# Nanobody variants against UPF0311 protein NSE01_35070

The target, bacterial UPF0311 protein NSE01_35070: MDRRGLLGGLAAGGAALASGAGTAAAAEPPAGPRPVLVYTAVALLEERVSHGKTPYGERFRIPIIGGTFEGPEIRGRIVPGGADWQLLRADGYLELLADYFMETDDKVQIKVFNRGLIQTVPGPDGQRYAMTTPRFEAPLGKYGWLNQFIFAGTVAPGEGKVPSVRLSIYKLV

The starting binder, a 115-residue nanobody: QLQLVESGGGLVQAGGSMRLSCAASRNIIMASMGWHRQAPGKQRELVAKIASIITFYADSVKGRFTISRDNTKNTVYLQMNSLKVEDTAVYYCAARYSKDEPPYWGQGTQVTVSS

Predicted starting complex, target first:
Amino acid sequence: MDRRGLLGGLAAGGAALASGAGTAAAAEPPAGPRPVLVYTAVALLEERVSHGKTPYGERFRIPIIGGTFEGPEIRGRIVPGGADWQLLRADGYLELLADYFMETDDKVQIKVFNRGLIQTVPGPDGQRYAMTTPRFEAPLGKYGWLNQFIFAGTVAPGEGKVPSVRLSIYKLV
Amino acid sequence: QLQLVESGGGLVQAGGSMRLSCAASRNIIMASMGWHRQAPGKQRELVAKIASIITFYADSVKGRFTISRDNTKNTVYLQMNSLKVEDTAVYYCAARYSKDEPPYWGQGTQVTVSS
């Protein structure tokens, strides 16, 4: 009664099974990404301009005329002259693409492409999805970390006499 | 074309509250919606406006009035609290779909605040 003879006869298969089992056992997903706040911003806006319906949806533009941002590692102003290029899709979702520059207090200019998705009509449970994901092009040096992470953001109404939005920007770690 | 119908006006005592509604005949998702008012013998003035999530209020009503919208019902609201006699006016709903276009107006609803 040689139980090792059966295991020995499967030695080549056993090594393959061990390799496969090790790979399969390591497939458990990591803990989810964690948001770490890097700055908040207030973007000052002008009134939306309609550019009409297209095969891709209805196109709008919201001029960005200034603002401020502040966080533990970075602070400064929003450079006027950019815009949020909005597309209203047939399914009622609004695609955002805010295209502008930030300027730090020490005069470093950083390109921002802030894509977003906003549900314009609440779902059956009354919830509305509204999230952004900015991408940065920072010069090499002090603010180069902006080129090295994936970011997420939120949008809320701003306060004050000039139309504005408040943004909260998180790096994902 | 777009029709705007205001409702909810009437007589209210000073210090009271009232909610105005404006029903639109078309989708208002991308419109800038506003409330204006006109007292007798005076020019029409902006009270509040909302575009997407961005709101604006006249100084005379800030903290007392709240504009809101329900895009599923194509309706905009004006919640008026702590009403004063000087809030007495005809209140008009307005809608504008682009900065480059004139607004559409409703027929108005009377609000009368008595002391």

The site on the target combines a charged loop (E46, E47, R48), hydrophobic strand residues (including F60, L88, V155 and V165) and a loop from G158 to P163. Numbering is sequential along each chain, not by an antibody scheme, and every edit is to the binder. All structures and binding outcomes here are computed, not measured. The baseline is the best design so far.

1. Binder F56 rests against target K161, while K99 forms a salt bridge with target E46 and contacts E47, R48 and V49. Does F56Y/K99E bind better or worse than the baseline? Far worse, by prediction. The model cannot place this variant reliably. Repulsion between E99 and the target's two glutamates is plausible, but the edits are not separated.

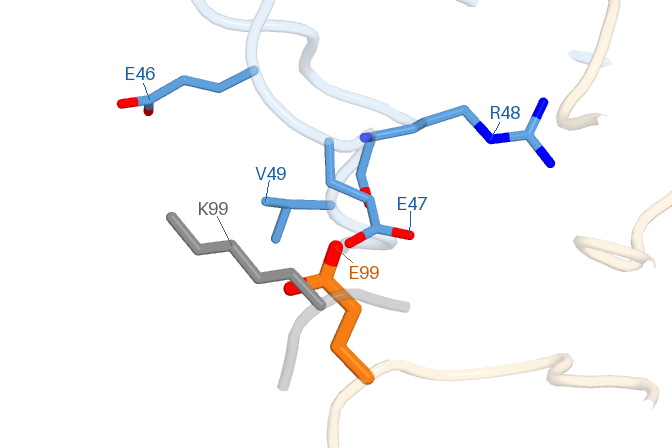
K99E, with the old side chain in gray, the new in orange, and target E46, E47, R48 and V49 in blue. Here and below, any dashes link polar atoms that lie close in one sampled model; some don't hold up in repeat predictions, and the text doesn't count them.

2. Binder M30 lies against target R48, F60, L88 and L94, and R96 pairs with target E47. Is M30S/R96K tolerated without loss of affinity? No, predicted affinity falls. With no dependable pose, contacts cannot show which edit is responsible.

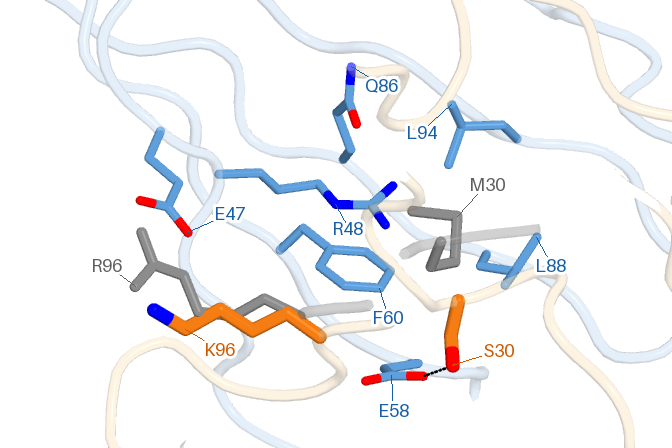
M30S/R96K near target E47, R48, F60, L88 and L94.

3. Would M30S alone, replacing the same methionine beside target F60, L88 and L94, make a stronger or weaker candidate? Weaker, the prediction suggests. The pose is again uncertain. In this background, the binder may depend on the methionine's hydrophobic contacts to stay seated.

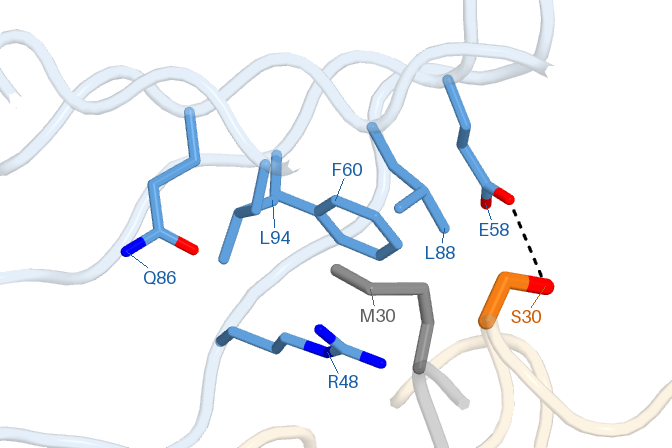
M30S among target R48, E58, F60, L88 and L94.

4. Binder A31 only grazes target R48, and F56 leans on target K161. Is A31Y/F56A a good or bad idea for binding? A good one: predicted affinity rises sharply, and both edits enter the baseline. Y31 still only grazes R48, while A56 sits against target P163. Binder T55 gains a hydrogen bond to the backbone of target G158 and I54 reaches target L45, though D59 loses its salt bridge to target K161. The smaller residue may let CDR2 settle closer, but neither edit can be credited alone.

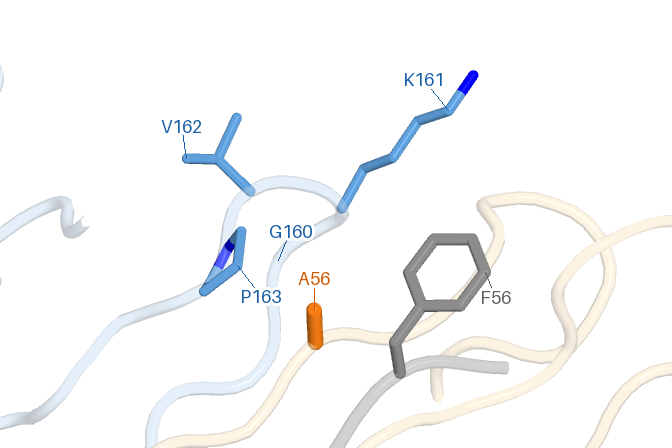
F56A beside target G160, K161, V162 and P163.

5. Binder M30 now touches target R48, F60 and L88. Is M30S on this baseline worth synthesizing for tighter binding? Likely yes: modelled binding improves, and the edit is kept. S30 retains the backbone hydrogen bond to target R48 and adds a hydrogen bond to target E58, while binder I29 takes up the contact with L88. The same edit hurts in trial 3, so context matters. A better-anchored CDR2 may free this position to trade bulk for a polar bond.

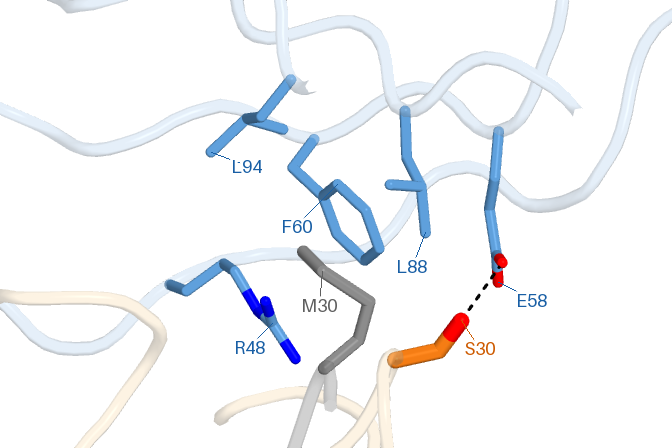
M30S with target R48, E58, F60 and L88.

6. Binder I54 nestles among target L45, I62, P163 and V165, and Y97 hydrogen-bonds to target S50 and E58. Does I54L/Y97L bind better or worse than the baseline? Far worse, in the model. L54 loses target I62 and V165, L97 makes only glancing contact, and binder T55 loses its bonds to target G158 and S164. Both isoleucine's shape and tyrosine's hydroxyl-bearing ring may matter, since leucine supplies neither.

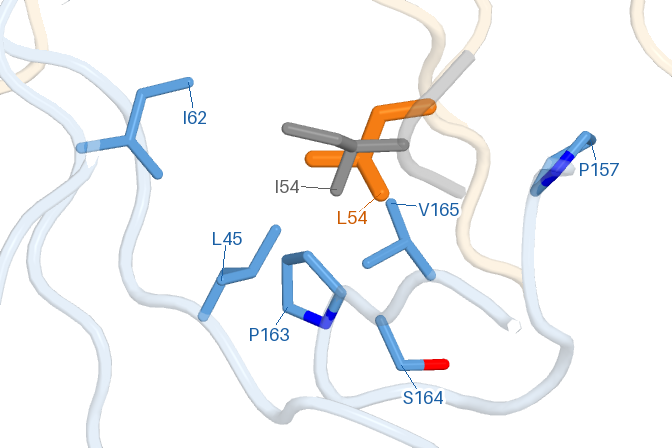
I54L among target L45, I62, P163, S164 and V165.

7. Binder I53 fits against target I118, V155 and V165, while Y97 holds target S50 and E58. Is I53W/Y97L tolerated without loss of affinity? No, the predicted loss is large. W53 keeps those neighbours and adds target P157, but binder T55 loses its backbone pairing with target S164, and L97 hardly reaches the target. The bulky ring may displace CDR2, although the missing tyrosine could explain the drop.

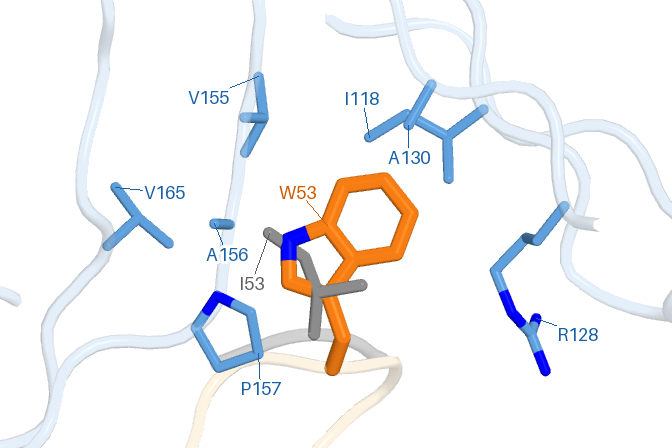
I53W near target I118, V155, P157 and V165.

8. Binder I53 covers that same hydrophobic patch, and A56 touches target P163. Would I53E/A56L be a stronger or weaker candidate? Much weaker, according to the prediction. No reliable pose emerges. Burying a charge among nonpolar side chains is usually costly, and leucine may crowd the target loop.

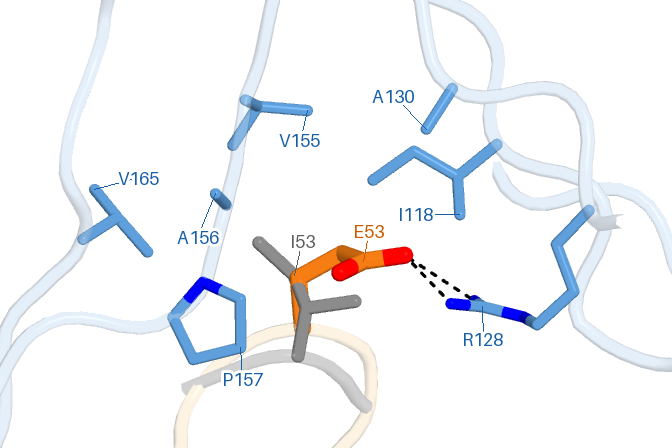
I53E near target I118, R128, V155 and V165.

9. Binder A56 meets only target P163. Is A56N a good or bad idea for binding? A bad one: computed binding drops. N56 touches target K161, V162 and P163 and hydrogen-bonds to the K161 backbone, so the added contacts do not explain the result. Perhaps fitting a larger, polar group here and stripping away its water costs more than they return.

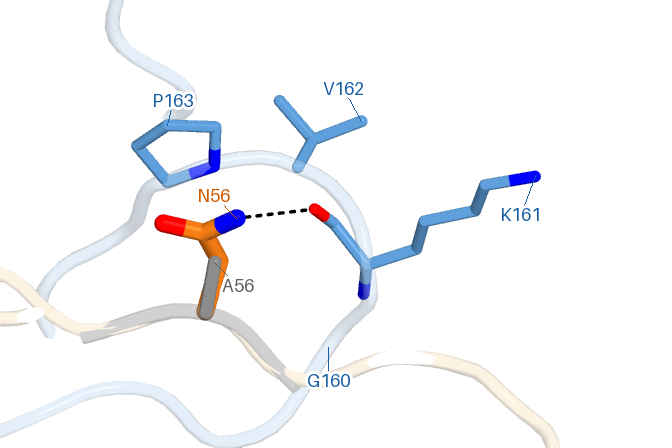
A56N beside target K161, V162 and P163.

10. Binder R96 forms a salt bridge with target E47, and S98 hydrogen-bonds to the backbone of target S50. Is R96E/S98V worth synthesizing for tighter binding? No, it is expected to bind far worse. E96 puts a negative charge beside E47, V98 makes no lasting contact, and binder K99 loses its bonds to target E46 and R48. Repulsion and the missing hydroxyl probably loosen CDR3, in unknown shares.

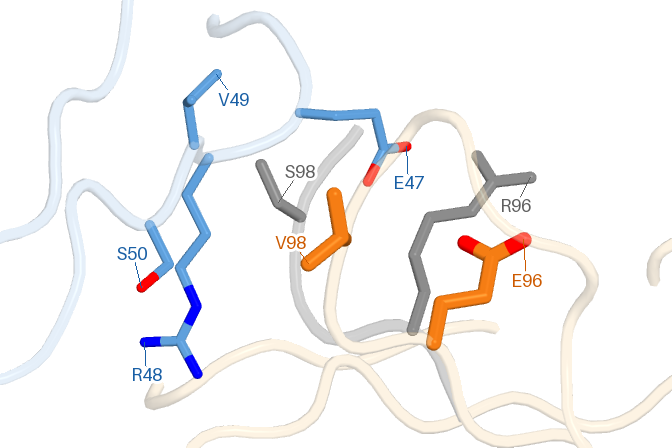
R96E/S98V along target E47, R48, V49 and S50.

11. Binder Y31 brushes target R48, and I53 contacts target I118, V155 and V165. Does Y31E/I53Y bind better or worse than the baseline? It is predicted to bind far worse. E31 remains peripheral, while Y53 adds contacts with target L94 and L96 and a hydrogen bond to Q86. Binder K99, however, loses its backbone bond to target R48. The larger ring may shift the binder, or Y31 may matter in ways its contacts do not show.

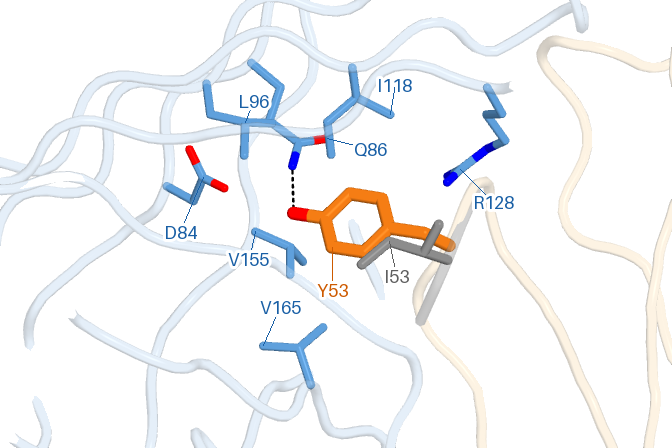
I53Y among target Q86, L96, I118, V155 and V165.

12. Binder R96 pairs with target E47. Is R96K tolerated without loss of affinity? Yes, predicted affinity is about the same, and the baseline keeps R96. K96 preserves the salt bridge, suggesting that positive charge matters more here than arginine's shape.

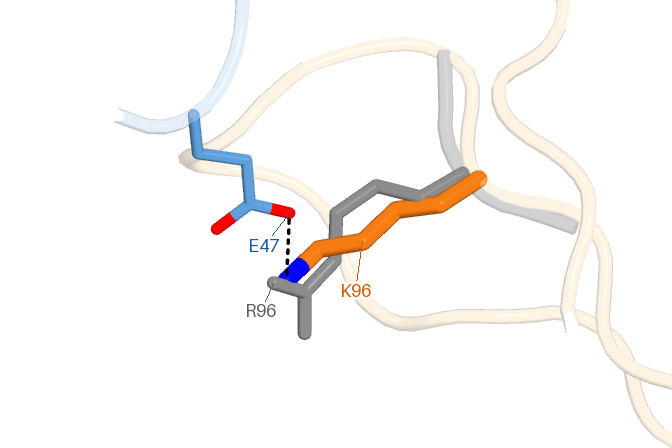
R96K beside target E47.

13. Binder Y57 lies on target E159 and pairs backbone to backbone with target G160. Would Y57F be a stronger or weaker candidate? Neither: it looks equivalent in the model, and Y57 stays. F57 keeps both interactions, so the hydroxyl seems dispensable.

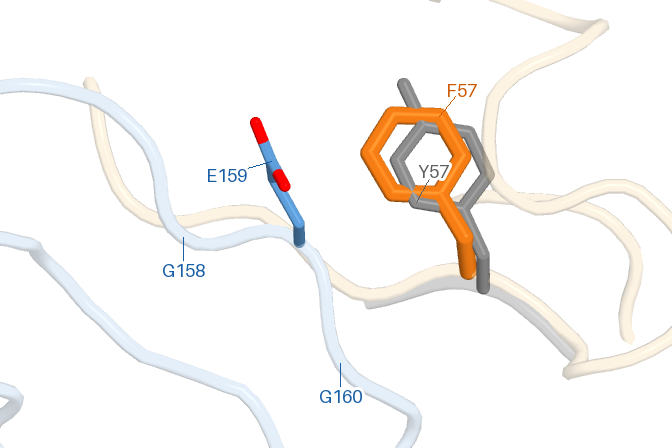
Y57F alongside target G158, E159 and G160.

14. Binder S98 bonds to the backbone of target S50, while D100 has no consistent target partner. Is S98N/D100G a good or bad idea for binding? A good one: predicted affinity rises, and both edits join the baseline. N98 keeps the S50 bond and G100 stays out of steady contact. Binder T72 gains target V121, but K99 loses its bonds to target E46 and R48, so contacts offer no clear explanation. Removing a negative charge from a loop that faces glutamates may help, as may glycine's flexibility, but neither edit is tested alone.

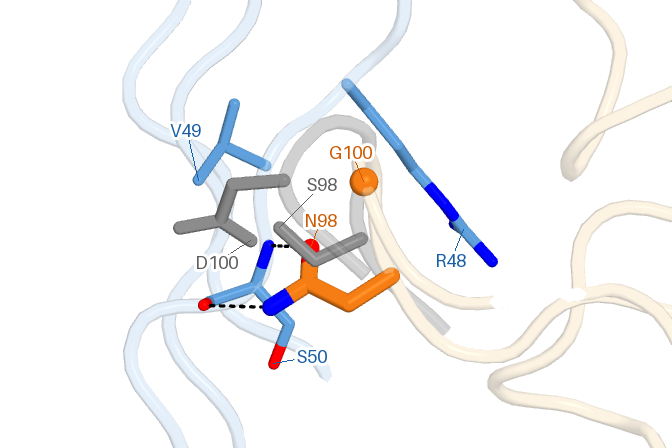
S98N/D100G near target R48, V49 and S50.

15. Binder I53 still sits on target I118, V155 and V165, and Y97 bonds to target S50 and E58. Is I53W/Y97L on this baseline worth synthesizing for tighter binding? No, modelled binding is far worse. W53 spreads onto target A156 and P157, L97 loses the tyrosine's hydrogen bonds, and binder T55 again loses its pairing with target S164. As in trial 7, a crowded CDR2, a loosened CDR3 or both may be responsible.

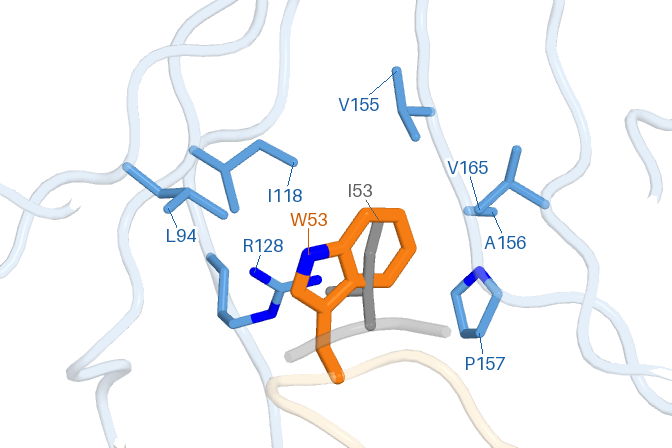
I53W among target I118, V155, A156, P157 and V165.

The best design overall comes from trial 14. It carries M30S/A31Y/F56A/S98N/D100G and is predicted to bind far better than the start, with a confidently modelled interface.

Its sequence: QLQLVESGGGLVQAGGSMRLSCAASRNIISYSMGWHRQAPGKQRELVAKIASIITAYADSVKGRFTISRDNTKNTVYLQMNSLKVEDTAVYYCAARYNKGEPPYWGQGTQVTVSS

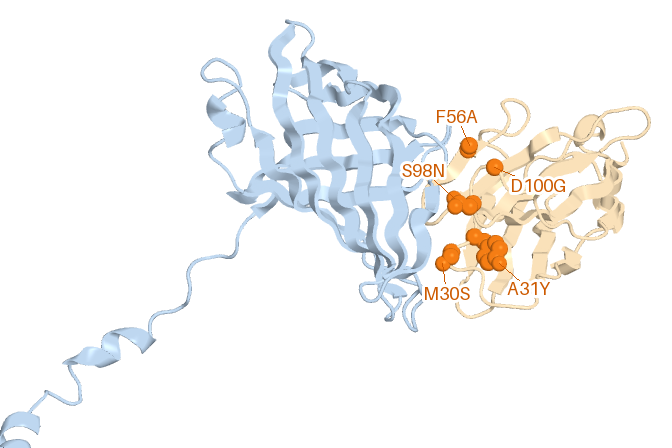
The final complex, with the target in pale blue, the binder in pale orange and side chains that differ from the start as orange spheres.

The predictions favor a CDR2 that fits closely against this target. That means isoleucines at binder positions 53 and 54 on the hydrophobic strands, T55 bonded to target G158 and S164, a small alanine at 56, and either tyrosine or phenylalanine at 57. In CDR3 they favor a positive charge at 96 facing target E47, tyrosine at 97 for target S50 and E58, and a hydrogen-bonding side chain at 98, best as N98 together with G100. In CDR1, serine at 30 is favored once A31Y/F56A is in place.

They disfavor variants with aromatic or acidic residues at binder position 53, leucine at 54 or 97, larger residues at 56, valine at 98, or glutamate at 96 or 99. Most of those warnings come from paired edits, so they apply more firmly to the combinations than to any single residue.